Student: The target is a bacterial biotin/lipoyl-binding protein: MNDEFKDLFVDGSNYKTKLTRKFGLRKIKPEVDDPKIIKAFIPGLIKAVYVKEGDSVRRGDKLLVLEAMKMENQILSATKGTVKKINVEAGKVVVKGEILLEIE
The starting nanobody, numbered sequentially, is: QVQLQESGGGLVQPGGSLRLSCAASGTDVELNLMGWYRQAPGKERELVASIYKDLMISYAESVEGRFTISRDNVKNTLYLQMNSLKPEDTAMYYCRDEDSGSWGQGTQVTVSS

In silico complex, binder last:
Amino acid sequence: MNDEFKDLFVDGSNYKTKLTRKFGLRKIKPEVDDPKIIKAFIPGLIKAVYVKEGDSVRRGDKLLVLEAMKMENQILSATKGTVKKINVEAGKVVVKGEILLEIE
Amino acid sequence: QVQLQESGGGLVQPGGSLRLSCAASGTDVELNLMGWYRQAPGKERELVASIYKDLMISYAESVEGRFTISRDNVKNTLYLQMNSLKPEDTAMYYCRDEDSGSWGQGTQVTVSS
């Protein structure tokens, strides 16, 4: 037996679990999948930042607005915590992968 | 290969409700940026709602408060619950996987008395 998820690294979606797997053992260590590190997942313009460093947040709280795809996209906290660092301000153009905000 | 299949469209009176479904394969609705678009006759296709993991749910201003995007990760299916429908919501509705750029075939929603 021995099928150890041979497509774990076929593309950037390896960790996405599409599947592909099945016999149970999946050991992928995501490097950027920390819910406390909020990154831009599309390029765009920061329209607003709703929080300040030191603020407490809960899962689902609004953090900032990213204008992209002709829409104002509200970016939410995926976890509770305290805002540790804000790397952006309204008016900043960001690229995919750019760190916007960190929670601790 | 990504395949997306929408269903749930139909004819409904103003004020009515419909729930659209998008069954996906070859992609993971839990992990990818997913969206619903619509295109009315003579108009450009426009984004109506999008969802990305637990980090973002967004709506076009024209539908906010009336439409709700959601997903069922076990069924790998994206949903659009449409309430308080208006004639202006009449359009072909499409599911899109933004990561792959793939589109579904579309489902027609017609709001008419």

Tutor: Every structure and binding outcome here is a computational prediction rather than a measurement.

Student: Is the candidate with Tyr52Trp and Met56Glu in the binder's CDR2 predicted to be the better binder?

Tutor: No, predicted worse. It enlarges an aromatic ring and puts a charge in place of a hydrophobic chain. Neither it nor the starting design docks convincingly, so contacts cannot explain the loss. The start remains the baseline.

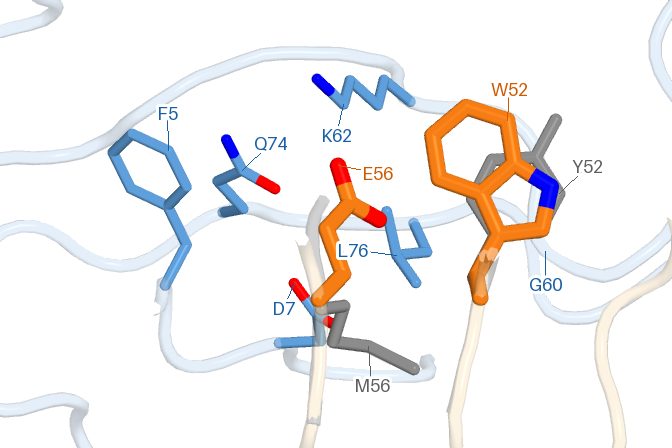
Tyr52Trp and Met56Glu with target Gln74 and Leu76, showing old side chains in gray, new ones in orange and target residues in blue. Dashes in these pictures mark polar contacts in a single prediction; the discussion ignores those that don't recur across predictions.

Student: Is Leu33Arg in CDR1, with Ser58Arg in CDR2, predicted to strengthen binding?

Tutor: No, it appears weaker. Two long, positive side chains leave the placement uncertain, and both are dropped.

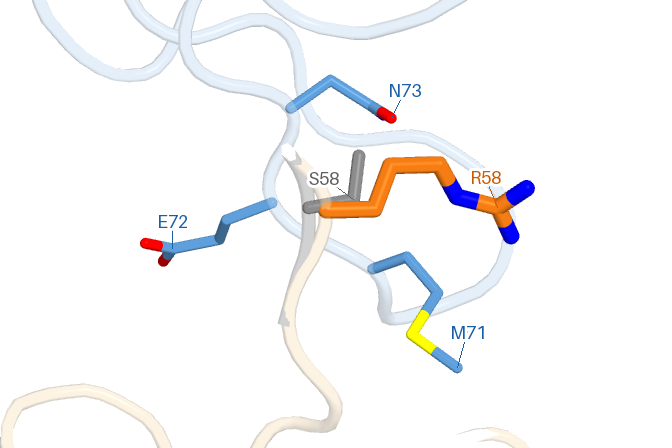
Ser58Arg with target Met71, Glu72 and Asn73.

Student: After Lys53Tyr and Ser58His in CDR2, is predicted binding more or less avid?

Tutor: Less avid, it seems. Rings replace a flexible amine and a small hydroxyl, without producing a dependable interface.

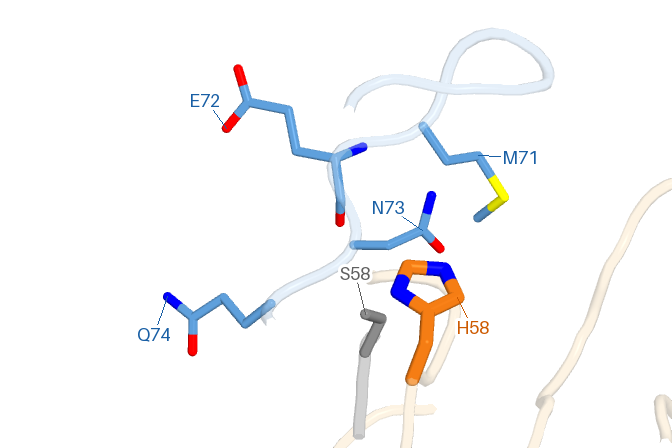
Ser58His with target Glu72, Asn73 and Gln74.

Student: Does Leu31Phe in CDR1 make a better predicted binder?

Tutor: No, predicted comparable. Leu31 has no reliable placement, while Phe31 rests against target Lys29. A ring can cover lysine's hydrocarbon stem, but this brings no clear gain, so Leu31 stays.

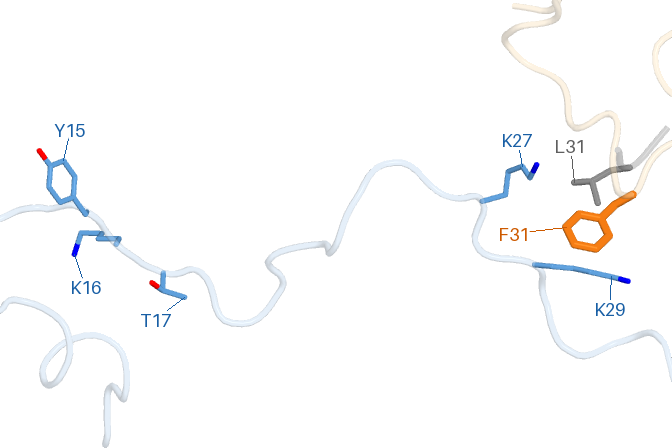
Leu31Phe with target Lys27 and Lys29.

Student: Should Asp28Leu in CDR1 and Asp54Glu in CDR2 bind more strongly?

Tutor: No, the prediction is weaker. One acid is removed and the other lengthened, with no trustworthy contacts to separate their effects.

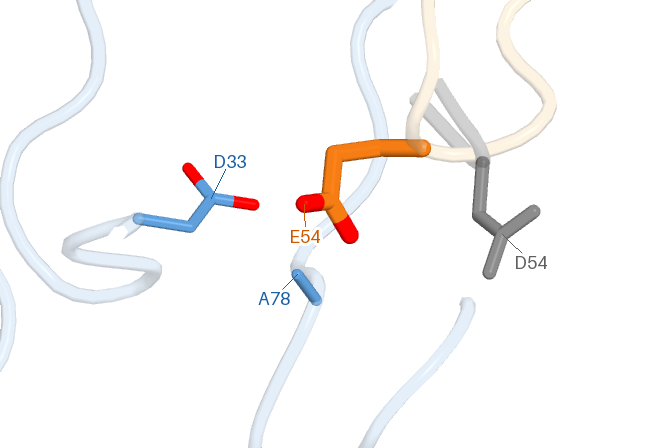
Asp54Glu with target Asp33 and Ala78.

Student: What do Ser50Phe and Leu55Val do to avidity?

Tutor: They lower it, in the prediction. CDR2 gains bulk at 50 and loses some at 55, and the docking stays unresolved.

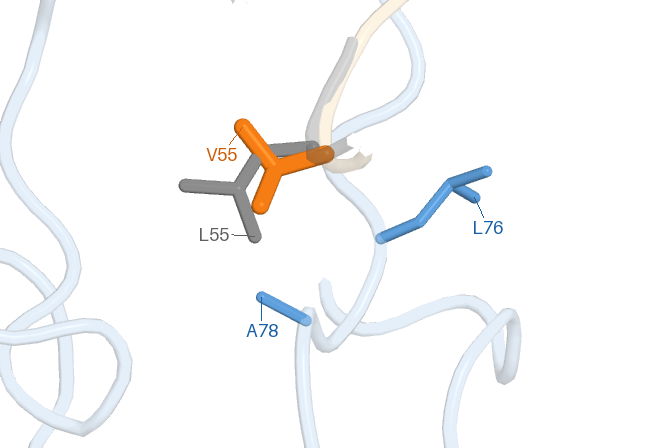
Leu55Val with target Leu76 and Ala78.

Student: Is Ile57Tyr with Ser58Trp expected to be better?

Tutor: No, predicted worse. Adjacent aromatics offer CDR2 more surface to bury, but find no definite site on the target.

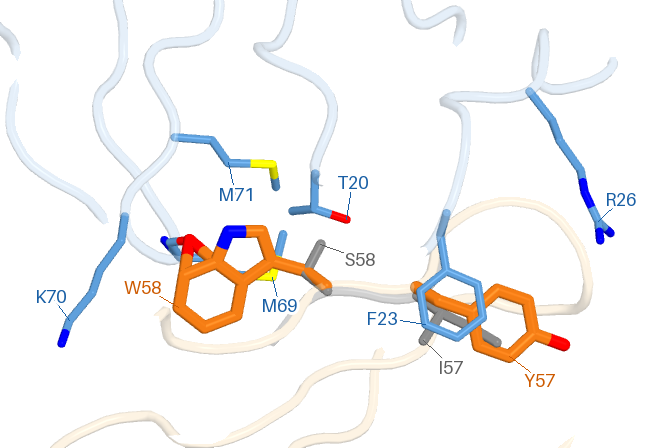
Ile57Tyr and Ser58Trp with target Phe23, Met69 and Met71.

Student: Do Leu55Gly and Ile57Thr strengthen modelled binding?

Tutor: No, it appears weaker. Both strip hydrophobic surface from CDR2, and glycine loosens the backbone. Either might matter, but the structure is too uncertain to tell.

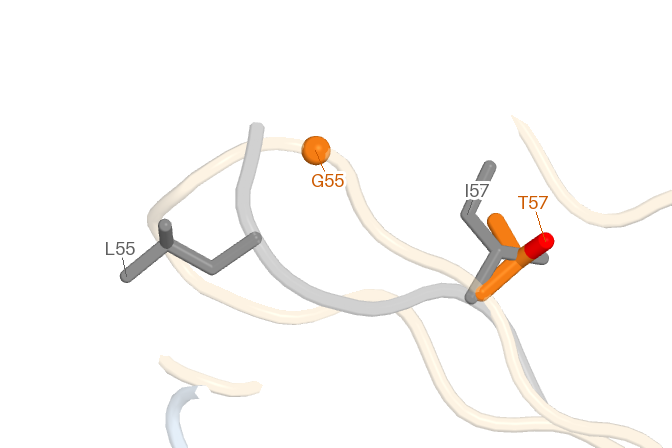
Leu55Gly and Ile57Thr, with no target residue near enough to draw.

Student: After Ser50Leu and Tyr52Pro, is binding more or less avid?

Tutor: Less, the model suggests. Both remove a CDR2 hydroxyl, and proline also removes a backbone hydrogen-bond donor. No credible arrangement emerges to explain the result.

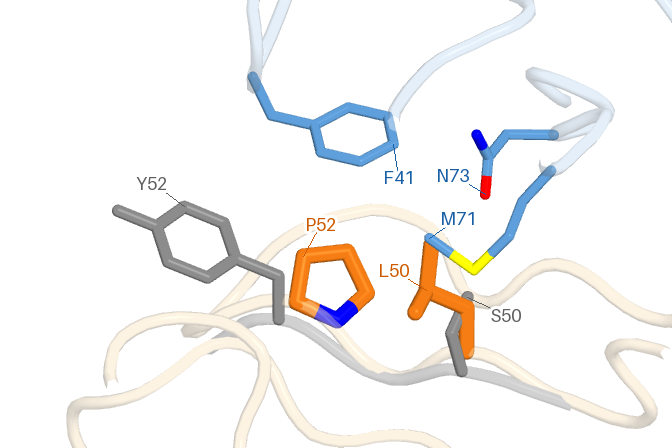
Ser50Leu and Tyr52Pro with target Phe41, Met71 and Asn73.

Student: Is Leu31Pro with Leu55Tyr the better binder?

Tutor: No, predicted worse. Constraining CDR1 while adding a ring to CDR2 leaves the binder's position in doubt.

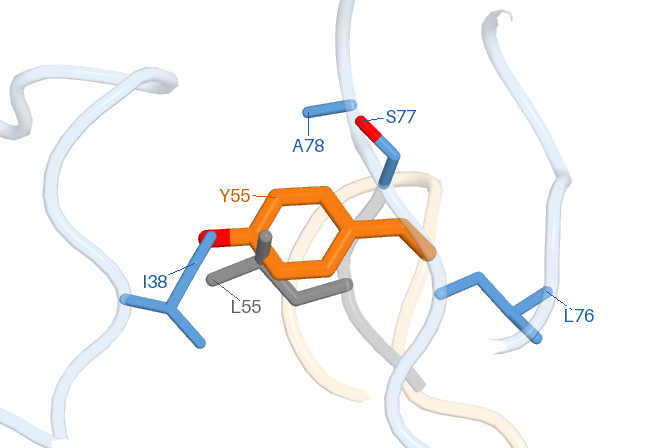
Leu55Tyr with target Leu76, Ser77 and Ala78.

Student: Are Leu31Tyr and Met56Asn predicted to tighten binding?

Tutor: No, it appears weaker. Both candidates that make Met56 polar lose ground, though each has another mutation and neither docks reliably. The baseline is still the start.

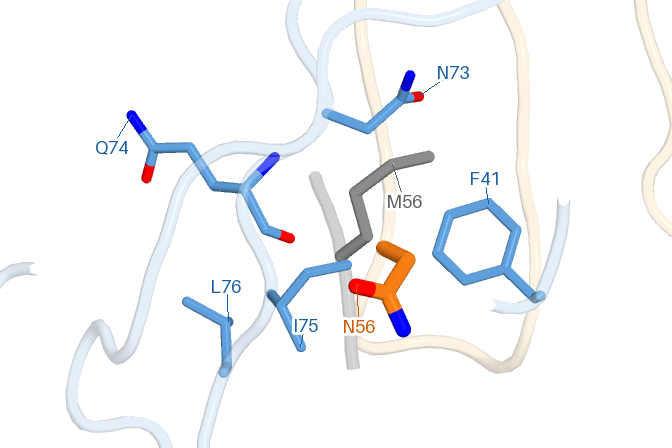
Met56Asn with target Phe41, Asn73 and Ile75.

Student: How does avidity respond to Tyr52Arg and Ser58Arg?

Tutor: It is predicted to fall. Two extra positive charges in CDR2 find no dependable partners, and neither is kept.

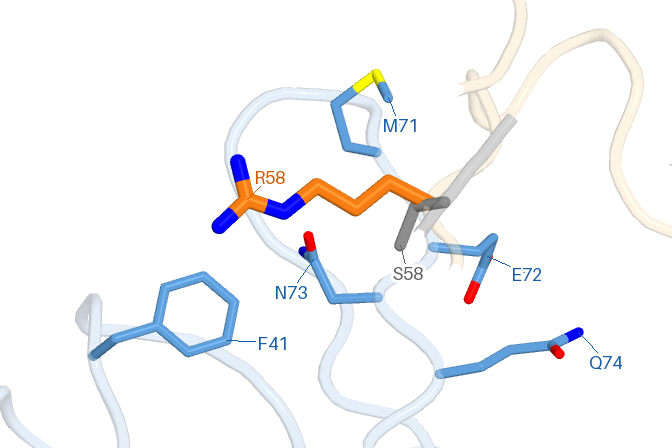
Ser58Arg with target Met71, Glu72 and Asn73.

Student: Is Leu33Val with Asp54Ile predicted to be better?

Tutor: Yes, far better, and the binder now has a defined position. Ile54 in CDR2 nestles against target loop residues Arg59, Gly60 and Ala78, while Val33 in CDR1 makes no consistent contact.

A hydrophobic side chain can cover that patch without the cost of stripping water from an acid. That may explain the gain, but Val33 could help by shaping the binder. Both enter the baseline.

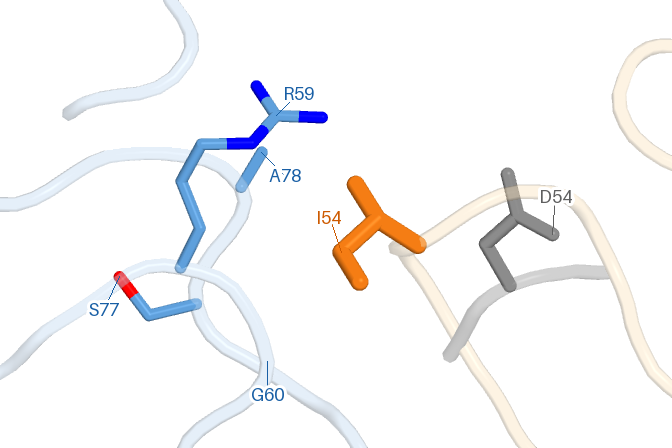
Asp54Ile with target Arg59, Gly60 and Ala78.

Student: From there, do Lys53Gly and Ile54Tyr bind more strongly?

Tutor: Yes, predicted binding is stronger, and the binder shifts. Neither Lys53 nor Gly53 touches the target consistently. Tyr54 keeps isoleucine's contact with target Arg59 but gives up Gly60 and Ala78.

An aromatic face suits arginine's flat, charged group, and glycine may let the loop turn more easily. Their shares cannot be separated, and the pair becomes the baseline.

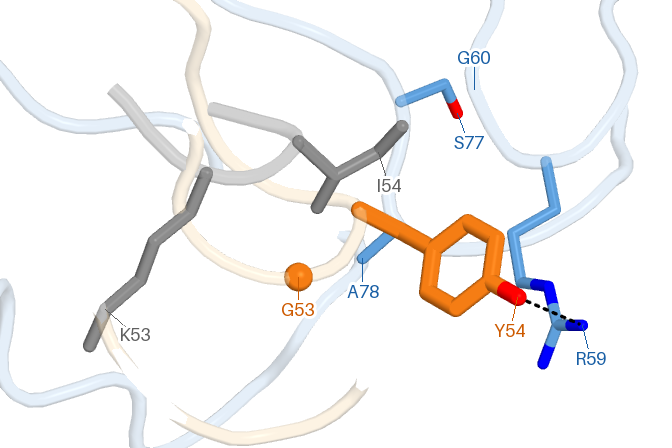
Lys53Gly and Ile54Tyr with target Arg59, Gly60 and Ala78.

Student: After Ser58Leu and Tyr59Phe in CDR2, is binding more or less avid?

Tutor: Far less avid, the prediction says. Ser58 touches and hydrogen-bonds to target Asn73. Leu58 touches Asn73 and Met71 but loses that bond. Phe59, like Tyr59, keeps a backbone hydrogen bond with target Glu72 and lies against Gln74.

The binder shifts, and its Glu30 gains a salt bridge to target Arg59, evidently not enough to compensate. Replacing serine's small polar group with hydrophobic bulk is a plausible cause, although tyrosine's missing hydroxyl could contribute. Both mutations are discarded.

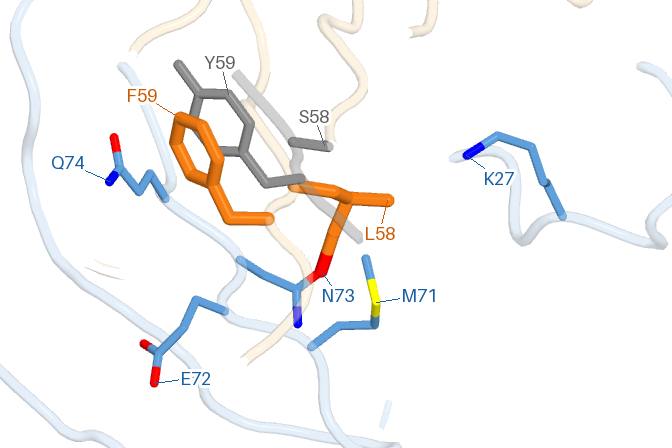
Ser58Leu and Tyr59Phe with target Met71, Glu72, Asn73 and Gln74.

Student: Is Leu55Ile in CDR2 predicted to be the better binder?

Tutor: Yes, predicted better, and it is kept. Both residues form a backbone hydrogen bond with target Leu76, but isoleucine loses leucine's contact with Ala78 as the binder shifts.

The contacts alone do not explain the gain. Isoleucine branches close to the backbone and favors extended strands, which might steady the pairing. Valine shares that branching and appears in a losing candidate, but alongside Ser50Phe in the poorly docked starting design.

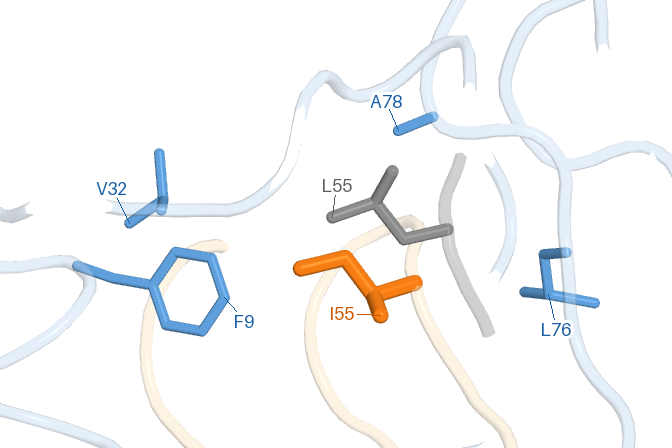
Leu55Ile with target Leu76 and Ala78.

Student: Which design is best overall?

Tutor: This last one, predicted to bind far better than the start, with a confidently modelled interface. It carries Leu33Val, Lys53Gly, Asp54Tyr and Leu55Ile: QVQLQESGGGLVQPGGSLRLSCAASGTDVELNVMGWYRQAPGKERELVASIYGYIMISYAESVEGRFTISRDNVKNTLYLQMNSLKPEDTAMYYCRDEDSGSWGQGTQVTVSS

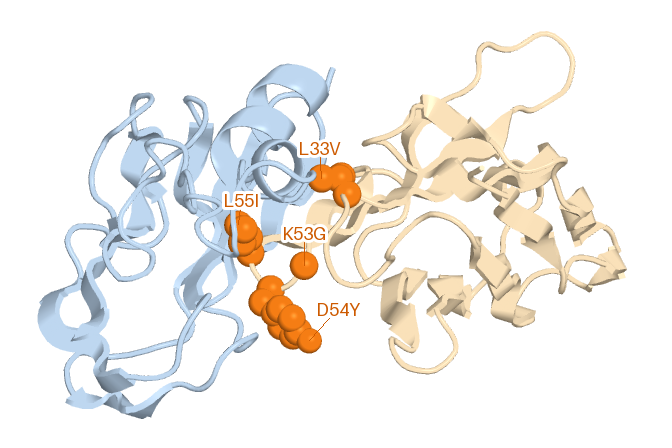
The final complex, with the target pale blue, the binder pale orange and side chains that differ from the start as orange spheres.

Student: What does this target want from a binder?

Tutor: The predictions favor a CDR2 that runs alongside an exposed target strand. Binder Ile55, Ile57 and Tyr59 form backbone hydrogen bonds with target Leu76, Gln74 and Glu72 respectively, and framework Glu61 adds one to Lys70.

Hydrophobic side chains fill in around this pairing. Binder Met56 meets target Phe41, Asn73 and Ile75, Ile57 covers Leu76, Tyr59 lies on Gln74, and framework Leu47 touches Met71. Position 54 seems to suit a hydrophobic or aromatic residue against target Arg59, with tyrosine favored in the company of Gly53. Position 55 prefers isoleucine to leucine, and 58 seems to need a small hydrogen-bonding residue facing target Asn73.

The predictions argue against bulk at 58, polar replacements at 56 and an acid at 54, though all that evidence comes from paired mutations. Binder Glu61 and Glu64 also sit near target Glu67 and Glu72 respectively. Such like-charge pairs are usually worth avoiding, but no candidate tests removing them.